Mutations in a minibinder against a DUF4164 domain-containing protein

The target is a DUF4164 domain-containing protein from Rhodobacterales.

Target sequence: MDQIVDFERRIELALDEIERFVSEYSSSPSLKTERDNDKLQDLAAENQLLTAQIESLKTQHNNELQSLIAEREEERETVKSLYKRLTEVVESPGD

Starting binder sequence: MKKELKKDLKKLKKDFKKEKKKLDKLQESTEELLEIAEELAEEGDISEEFEEITEAIKAEIKKTKKIKKRAKKLIEATEELIEELEEEEEED

This is the structural model for those sequences.
Amino acid sequence: MDQIVDFERRIELALDEIERFVSEYSSSPSLKTERDNDKLQDLAAENQLLTAQIESLKTQHNNELQSLIAEREEERETVKSLYKRLTEVVESPGD
Amino acid sequence: MKKELKKDLKKLKKDFKKEKKKLDKLQESTEELLEIAEELAEEGDISEEFEEITEAIKAEIKKTKKIKKRAKKLIEATEELIEELEEEEEED
């Protein structure tokens, strides 16, 4: 349960970074100034940072998926064991 | 880059949905097992082991429901992120 809240928060942080990047690039009239090359280099550096954050987000999503799979398999095995025990009790193995 | 992220998120959402469907089937099977146990308990004397198994089945249903809730929230969070990325593409 707590992992879902943490997962959503991390997604929101990643979205904020993407929006910040897009806003800076789209609303940057200074790109046409004599400093356009410096600004493009700053945007490229920010793009690299955002790319690393996005890869971290994808890794976290994948870890959540693997956790769900592992928990489901554990529950499935427990239920199969309970089914087997129930049938053994009902079939009266003592006779 | 945003297209690649959206594509990867769609794959993750599909995998989350697949796991939720498997959890739905597990819950359904476990609930059917509980129904059988309860019907058998009405037919006659039940042992202490039978009662322990029945209570364990109930506990597993509760655990499966919690895991399903997590999967549902992950699907919803992933979908919202995909929609946000799609809106940004349309503005360009």

All structures and changes in binding described here are computed predictions, not measurements.

1. After T78I and E84I, both in helix 2, the binder is predicted to bind tighter than the starting design. Binder Thr78 only grazes target His61, whereas Ile78 rests against it. Binder Glu84 has no stable partner, whereas Ile84 meets target Ile11, Glu12 and Leu15. Helix 1 also gains contacts with target Asn47, Glu55 and Lys58, while binder Arg70 and Leu74 release target Ser67 and Leu68, respectively. Added nonpolar packing plausibly explains the gain, though neither mutation can be credited alone. Both are carried forward in the running best.

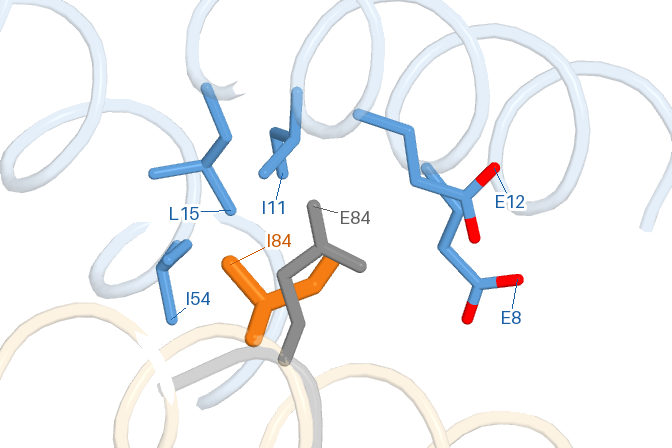
E84I with the old binder laid onto the new pose, showing the old side chain in gray, the new in orange, and target Glu8, Ile11, Glu12, Leu15 and Ile54 in blue. In every panel, a dashed line is a polar contact in that particular model; a bond that most other predictions lack is treated as absent in the text.

2. For the E88D variant, the modelled interface binds about as well as that of the running best. Binder Glu88, near the end of helix 2, lies against target Leu15, while the shorter aspartate only brushes Leu15 and Asn47. The glutamate's packing therefore seems to contribute little. The mutation is not kept.

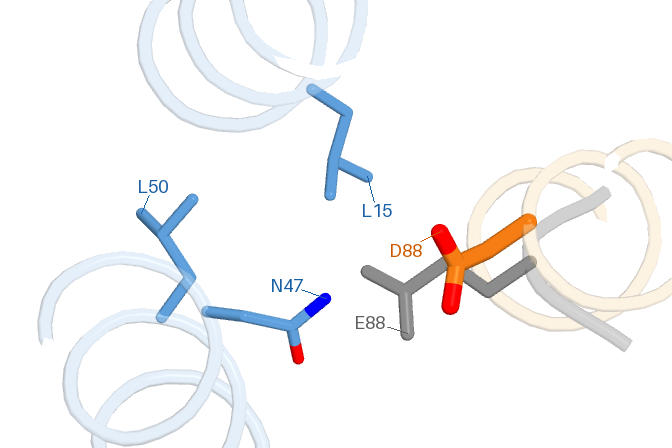
E88D beside target Leu15, Asn47 and Leu50.

3. With E60K, predicted binding comes out weaker than for the running best. Binder Glu60 in helix 2 touches target Thr78 and Val79, close to the like charge of target Glu75. Lysine keeps that packing and forms a salt bridge with Glu75, as binder Lys63 now also does. These changes look favorable and do not explain the loss. Glu60 stays.

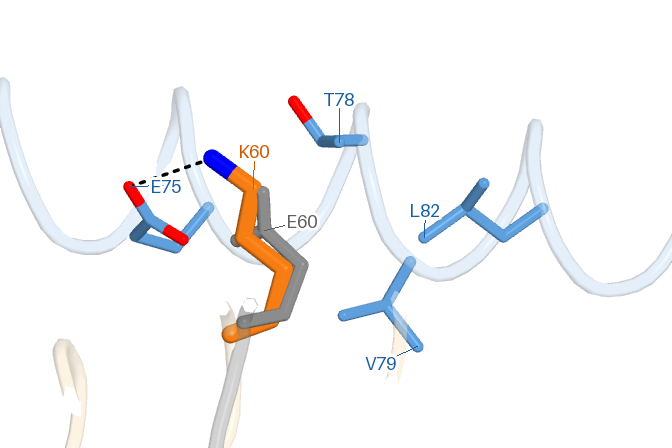
E60K with target Glu75, Thr78, Val79 and Leu82.

4. After L40I, the binder is expected to bind much as before. Either side chain at this helix 1 position only skims target Val90, suggesting that branching matters little at this edge of the interface. Binder Phe50 gains contact with Val90, while binder Ala37 loses target Leu86. The running best is unchanged.

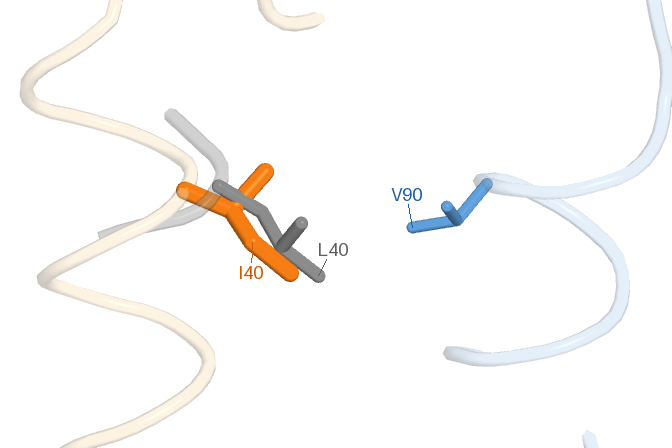
L40I next to target Val90.

5. For the variant with E19V and T64H, the interface is predicted to bind worse. Binder Glu19 in helix 1 lies against target Ile69 and forms a salt bridge with target Arg72. Valine touches target Leu68 and Ile69 but cannot pair with the arginine. In helix 2, His64 makes fuller contact with target Glu75 than threonine does, while binder Ile67 and Leu74 lose target Leu68 and His61, respectively. Shortening residue 19 may contribute, but the mutations are not tested separately. Neither is kept.

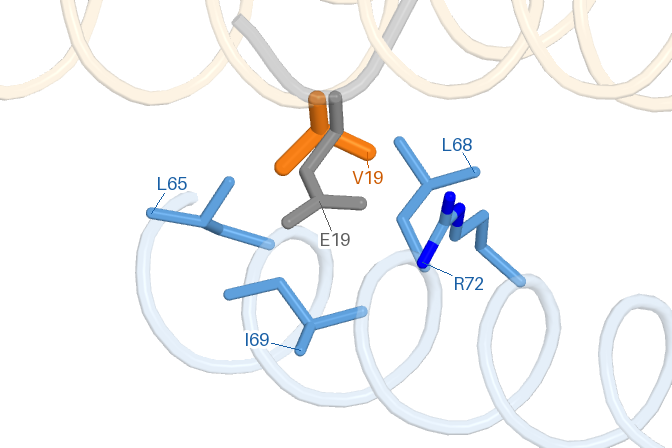
E19V among target Leu65, Leu68, Ile69 and Arg72.

6. With I57M, computed binding is about equal to that of the running best. Isoleucine and methionine both reach target Leu82 from helix 2, so this nonpolar site appears to accept either a branched or a flexible chain. Binder Glu52 gains a salt bridge with target Arg85, and binder Ile84 loses target Ile11. Ile57 is retained.

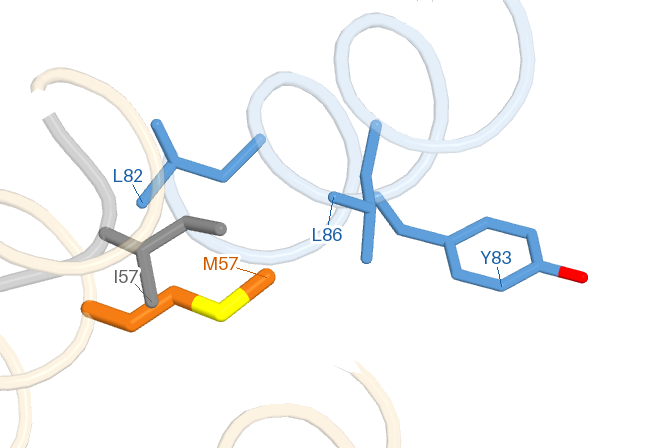
I57M with target Leu82, Tyr83 and Leu86.

7. After L81F, the binder is predicted to bind about as before. Binder Leu81 in helix 2 contacts target Glu8, Ile54 and Leu57, and the larger ring exchanges Ile54 for Ile11. In helix 1, Met1 gains target Ile54, but Lys2 loses its hydrogen bond to target Asn47 and Leu5 leaves target Glu55 and Lys58. The extra bulk seems to redistribute contacts without net benefit, and it is not adopted.

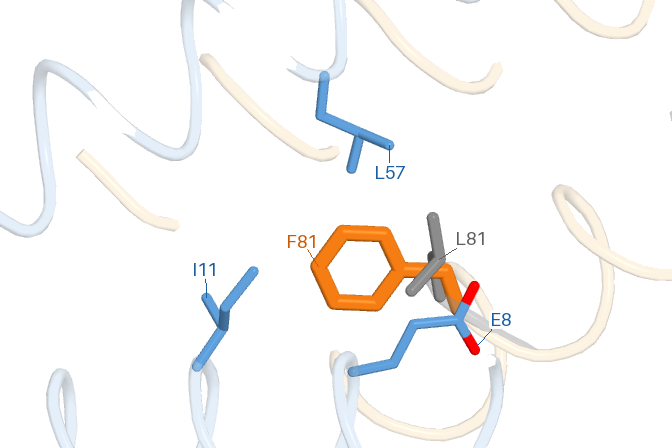
L81F near target Glu8, Ile11 and Leu57, with the old binder laid onto the new pose.

8. For the variant with D8K and E19A, predicted binding is far worse. In the running best, these helix 1 acids form salt bridges, Asp8 with target Lys58 and Glu19 with target Arg72. The variant cannot be placed reliably on the target, so its contacts are unknown. In the earlier arrangement, Lys8 would face another positive charge and Ala19 would offer little packing surface. Either or both could account for the loss, and both are discarded.

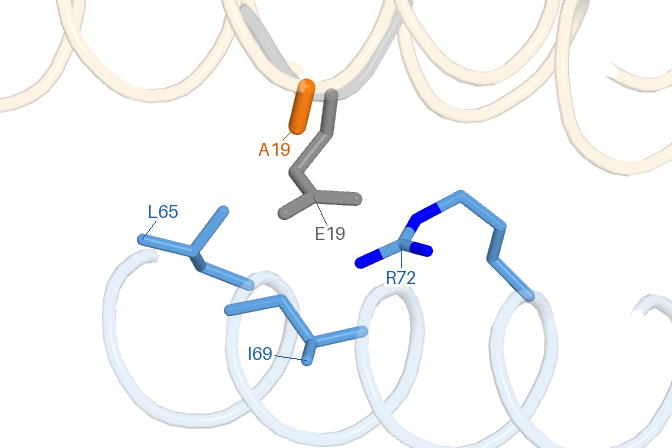
E19A near target Leu65, Ile69 and Arg72, with the variant laid onto the earlier design's pose.

9. With I84W, modelled binding comes out level with the running best. Binder Ile84 sits against target Ile11, Glu12 and Leu15, whereas tryptophan lies on target Ile54, and binder Leu81 loses target Glu8. One hydrophobic patch apparently substitutes for another, with no advantage from the larger side chain. Ile84 stays.

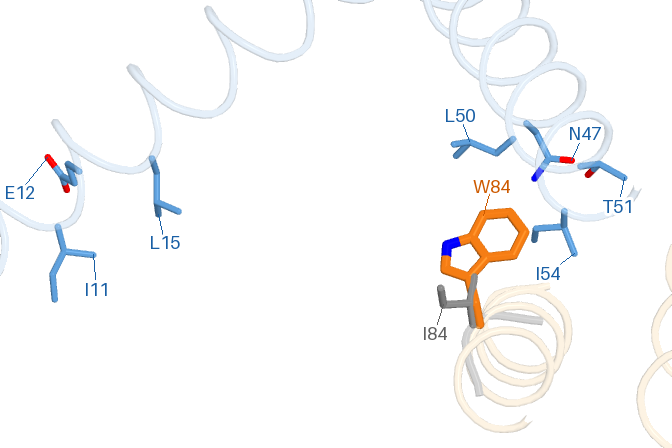
I84W with target Ile11, Glu12, Leu15, Asn47, Leu50, Thr51 and Ile54.

10. After K22A and E60M, the binder is expected to bind about as tightly as before. Ala22 in helix 1 still touches target Arg72, without the lysine's like charge. Met60 likewise removes an acid from beside target Glu75, and packs against target Glu75 and Thr78 instead of Thr78 and Val79. Helix 2 also loses some packing on target Leu68, Glu8 and Glu12. Either the apparent repulsions cost little or these losses offset their removal. Neither mutation is carried forward.

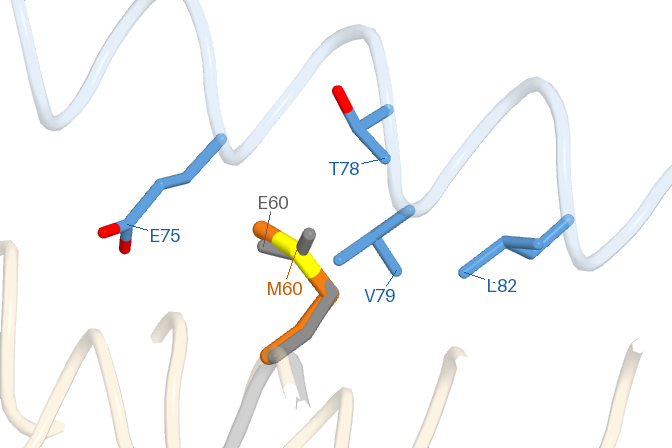
E60M beside target Glu75, Thr78, Val79 and Leu82.

11. For the E19D variant, the modelled interface binds worse. Aspartate preserves both the contact with target Ile69 and the salt bridge with target Arg72, so charge pairing alone is not sufficient here. As in variant 5, binder Ile67 loses target Leu68 and binder Leu74 loses target His61. A shorter residue 19 may alter how the binder seats, at the expense of helix 2. Glu19 is retained.

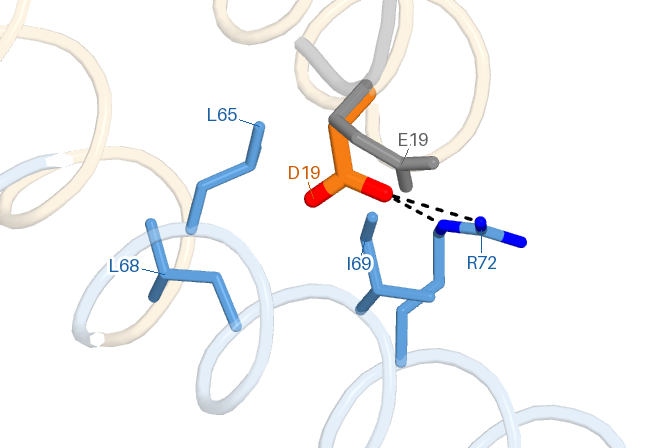
E19D with target Leu65, Leu68, Ile69 and Arg72.

12. With I53K, predicted binding comes out far weaker than for the running best. Binder Ile53 in helix 2 nestles against target Arg85 and Leu86, and no dependable complex emerges for the lysine variant. A likely reason is that lysine would put a positive charge against a nonpolar leucine and beside a positive arginine. The mutation is dropped.

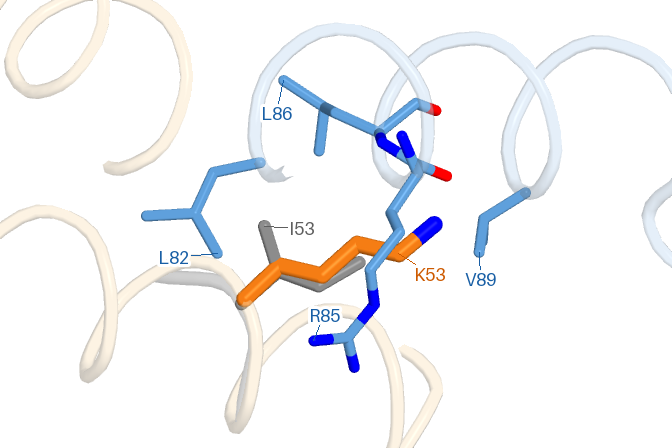
I53K near target Leu82, Arg85, Leu86 and Val89, with the variant laid onto the earlier design's pose.

13. After K63N and A77R, both in helix 2, the binder is predicted to bind more loosely. Binder Lys63 lies along target Glu75, which the shorter, neutral asparagine hardly reaches. Binder Ala77 lightly touches target Ile4, Glu8 and His61, whereas arginine presses on Ile4 and hydrogen bonds to the backbone of target Met1. The helix 1 contacts gained in variant 1 disappear, which may outweigh the new ones, although the loss cannot be assigned to either mutation. Neither is kept.

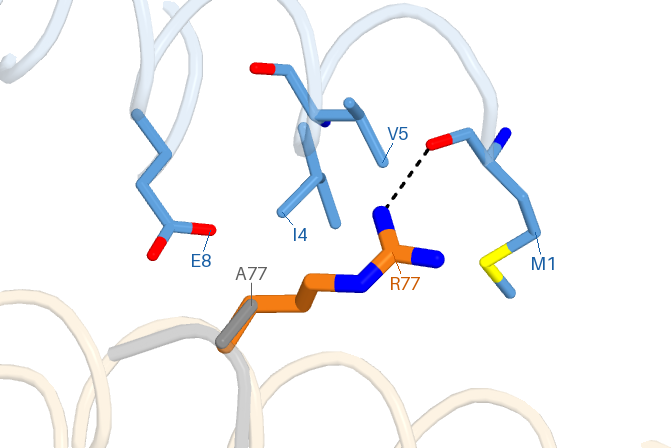
A77R near target Met1, Ile4, Val5 and Glu8, with the old binder laid onto the new pose.

14. For the L85A variant, the interface is computed to bind worse. Binder Leu85 in helix 2 covers target Ile54, while alanine makes no lasting contact. Binder Lys2, Leu5 and Ala37 also lose their respective interactions with target Asn47, Glu55 and Leu86. The leucine's hydrophobic bulk probably helps anchor this end of the binder, and Leu85 stays.

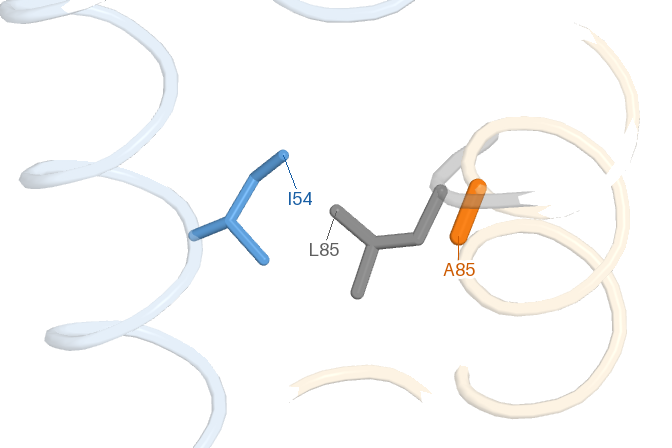
L85A opposite target Ile54.

15. With E88L, predicted binding comes out stronger than for the running best. Binder Glu88 contacts target Leu15, whereas leucine settles against target Asn47 and Leu50, with a backbone hydrogen bond to Asn47. Binder Ile84 exchanges target Glu12 for Ile54, and binder Glu91 is no longer near the like charge of target Glu19. Since aspartate at position 88 makes little difference, the benefit plausibly comes from replacing an acid with a nonpolar side chain that suits Leu50. E88L joins T78I and E84I in the running best.

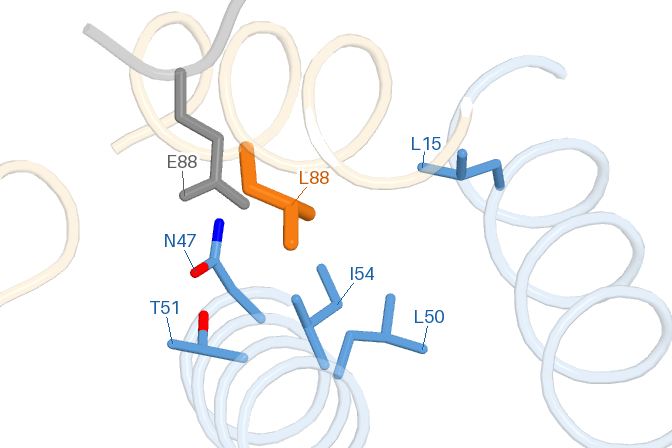
E88L near target Leu15, Asn47, Leu50, Thr51 and Ile54, with the old binder laid onto the new pose.

16. After K22N, the binder is expected to bind much as the running best does. Asparagine maintains contact with target Arg72 while removing the neighboring positive charge. Binder Glu19 and Ile53 gain some packing, and binder Phe16 and Ile78 lose some. Together with variant 10, this suggests that the like charge at position 22 carries little penalty. The mutation is not adopted.

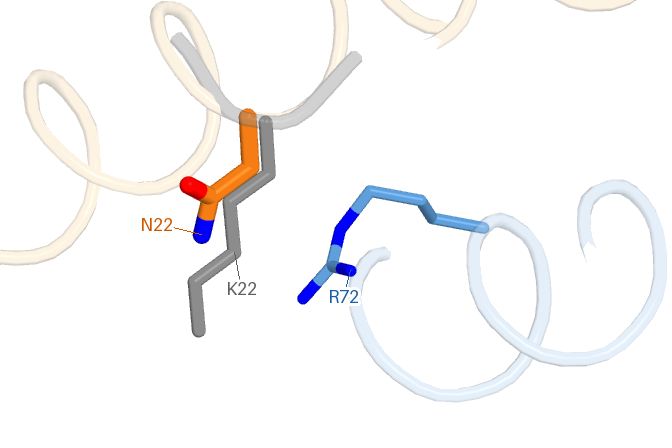
K22N alongside target Arg72.

17. For the L74S variant, the interface is predicted to bind better. Binder Leu74 in helix 2 lies against target His61 and Glu64, both polar, and the small serine replaces that packing with a hydrogen bond to His61. Binder Arg70 gains target Leu68 and binder Glu19 adds packing on target Leu65 and Arg72, although binder Asp15 loses Leu65. A hydroxyl probably suits this polar spot better and may let neighboring residues settle closer. L74S is carried forward.

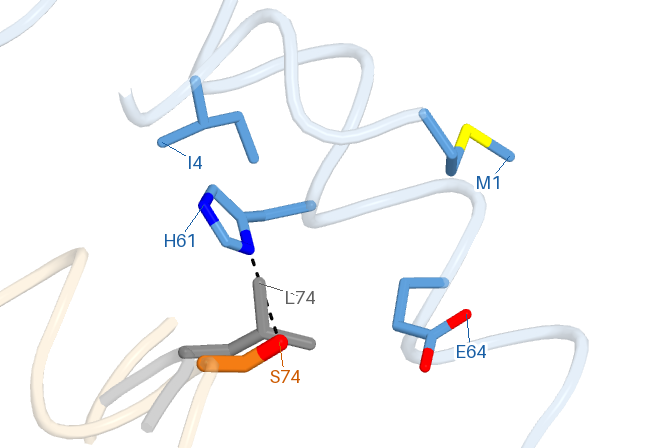
L74S with target Met1, Ile4, His61 and Glu64.

18. With E19F and I67M, computed binding is about equal to that of the running best. Phe19 retains the glutamate's contacts with target Leu65, Leu68, Ile69 and Arg72, but not its salt bridge. In helix 2, Met67 keeps the isoleucine's contacts with target Leu68 and Glu71 and extends to Arg72 and Glu75. Binder Leu12 and Phe16 lose target Leu65 and Leu68, respectively. This fits reach mattering more than charge at position 19, although Met67 could be masking a loss. Neither mutation is kept.

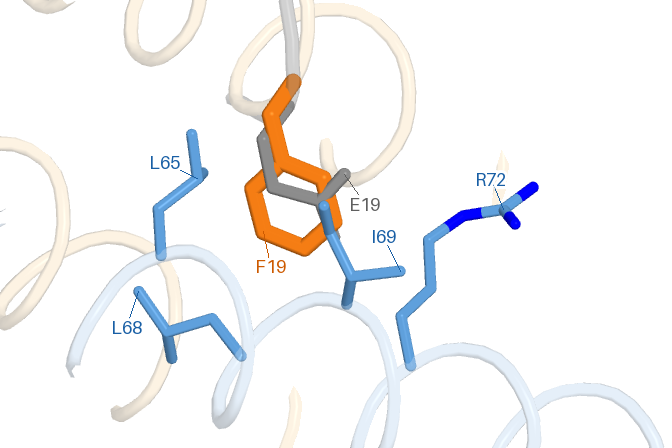
E19F among target Leu65, Leu68, Ile69 and Arg72.

The best design overall is variant 17, which combines L74S, T78I, E84I and E88L. It is predicted to bind far better than the starting design, with a confidently modelled interface.

Final binder sequence: MKKELKKDLKKLKKDFKKEKKKLDKLQESTEELLEIAEELAEEGDISEEFEEITEAIKAEIKKTKKIKKRAKKSIEAIEELIEILEELEEED

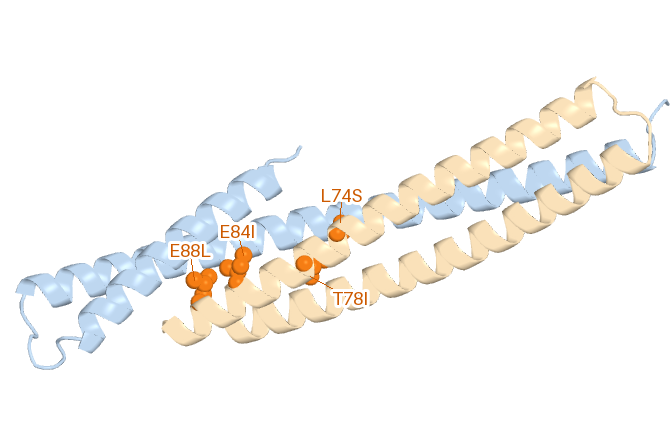
The whole final complex, with the target in pale blue, the binder in pale orange, and the side chains from L74S, T78I, E84I and E88L as orange spheres.

The predictions favor a binder whose two helices lay nonpolar side chains along the target's helical surface from Asn47 to Val89. At one end, binder Leu81, Ile84, Leu85 and Leu88 cover target Ile11, Leu50, Ile54 and Leu57. Medium-sized aliphatic residues appear sufficient here, since aromatics at 81 or 84 add no clear benefit. At the other end, binder Leu33, Phe50, Ile53 and Ile57 meet the hydrophobic stretch around target Leu82, Leu86 and Val89, though only 53 and 57 are probed by mutation.

In the middle, the predictions favor mixed chemistry: a small hydrogen-bonding residue at binder position 74 facing target His61, and a long side chain at 19 reaching target Leu65, Leu68, Ile69 and Arg72. The model also retains nonpolar packing from binder Leu12, Phe16 and Ile78, and salt bridges from binder Asp8 to target Lys58 and from binder Arg70 to target Glu64 and Glu71, none of them tested in isolation.

The predictions disfavor lysine at binder position 53 especially, as well as lysine at 60, alanine at 85 and a shortened residue 19. The pairs E19V with T64H and K63N with A77R weaken predicted binding, and D8K with E19A does so severely. Removing the like charges at binder positions 22 and 60 brings no predicted gain.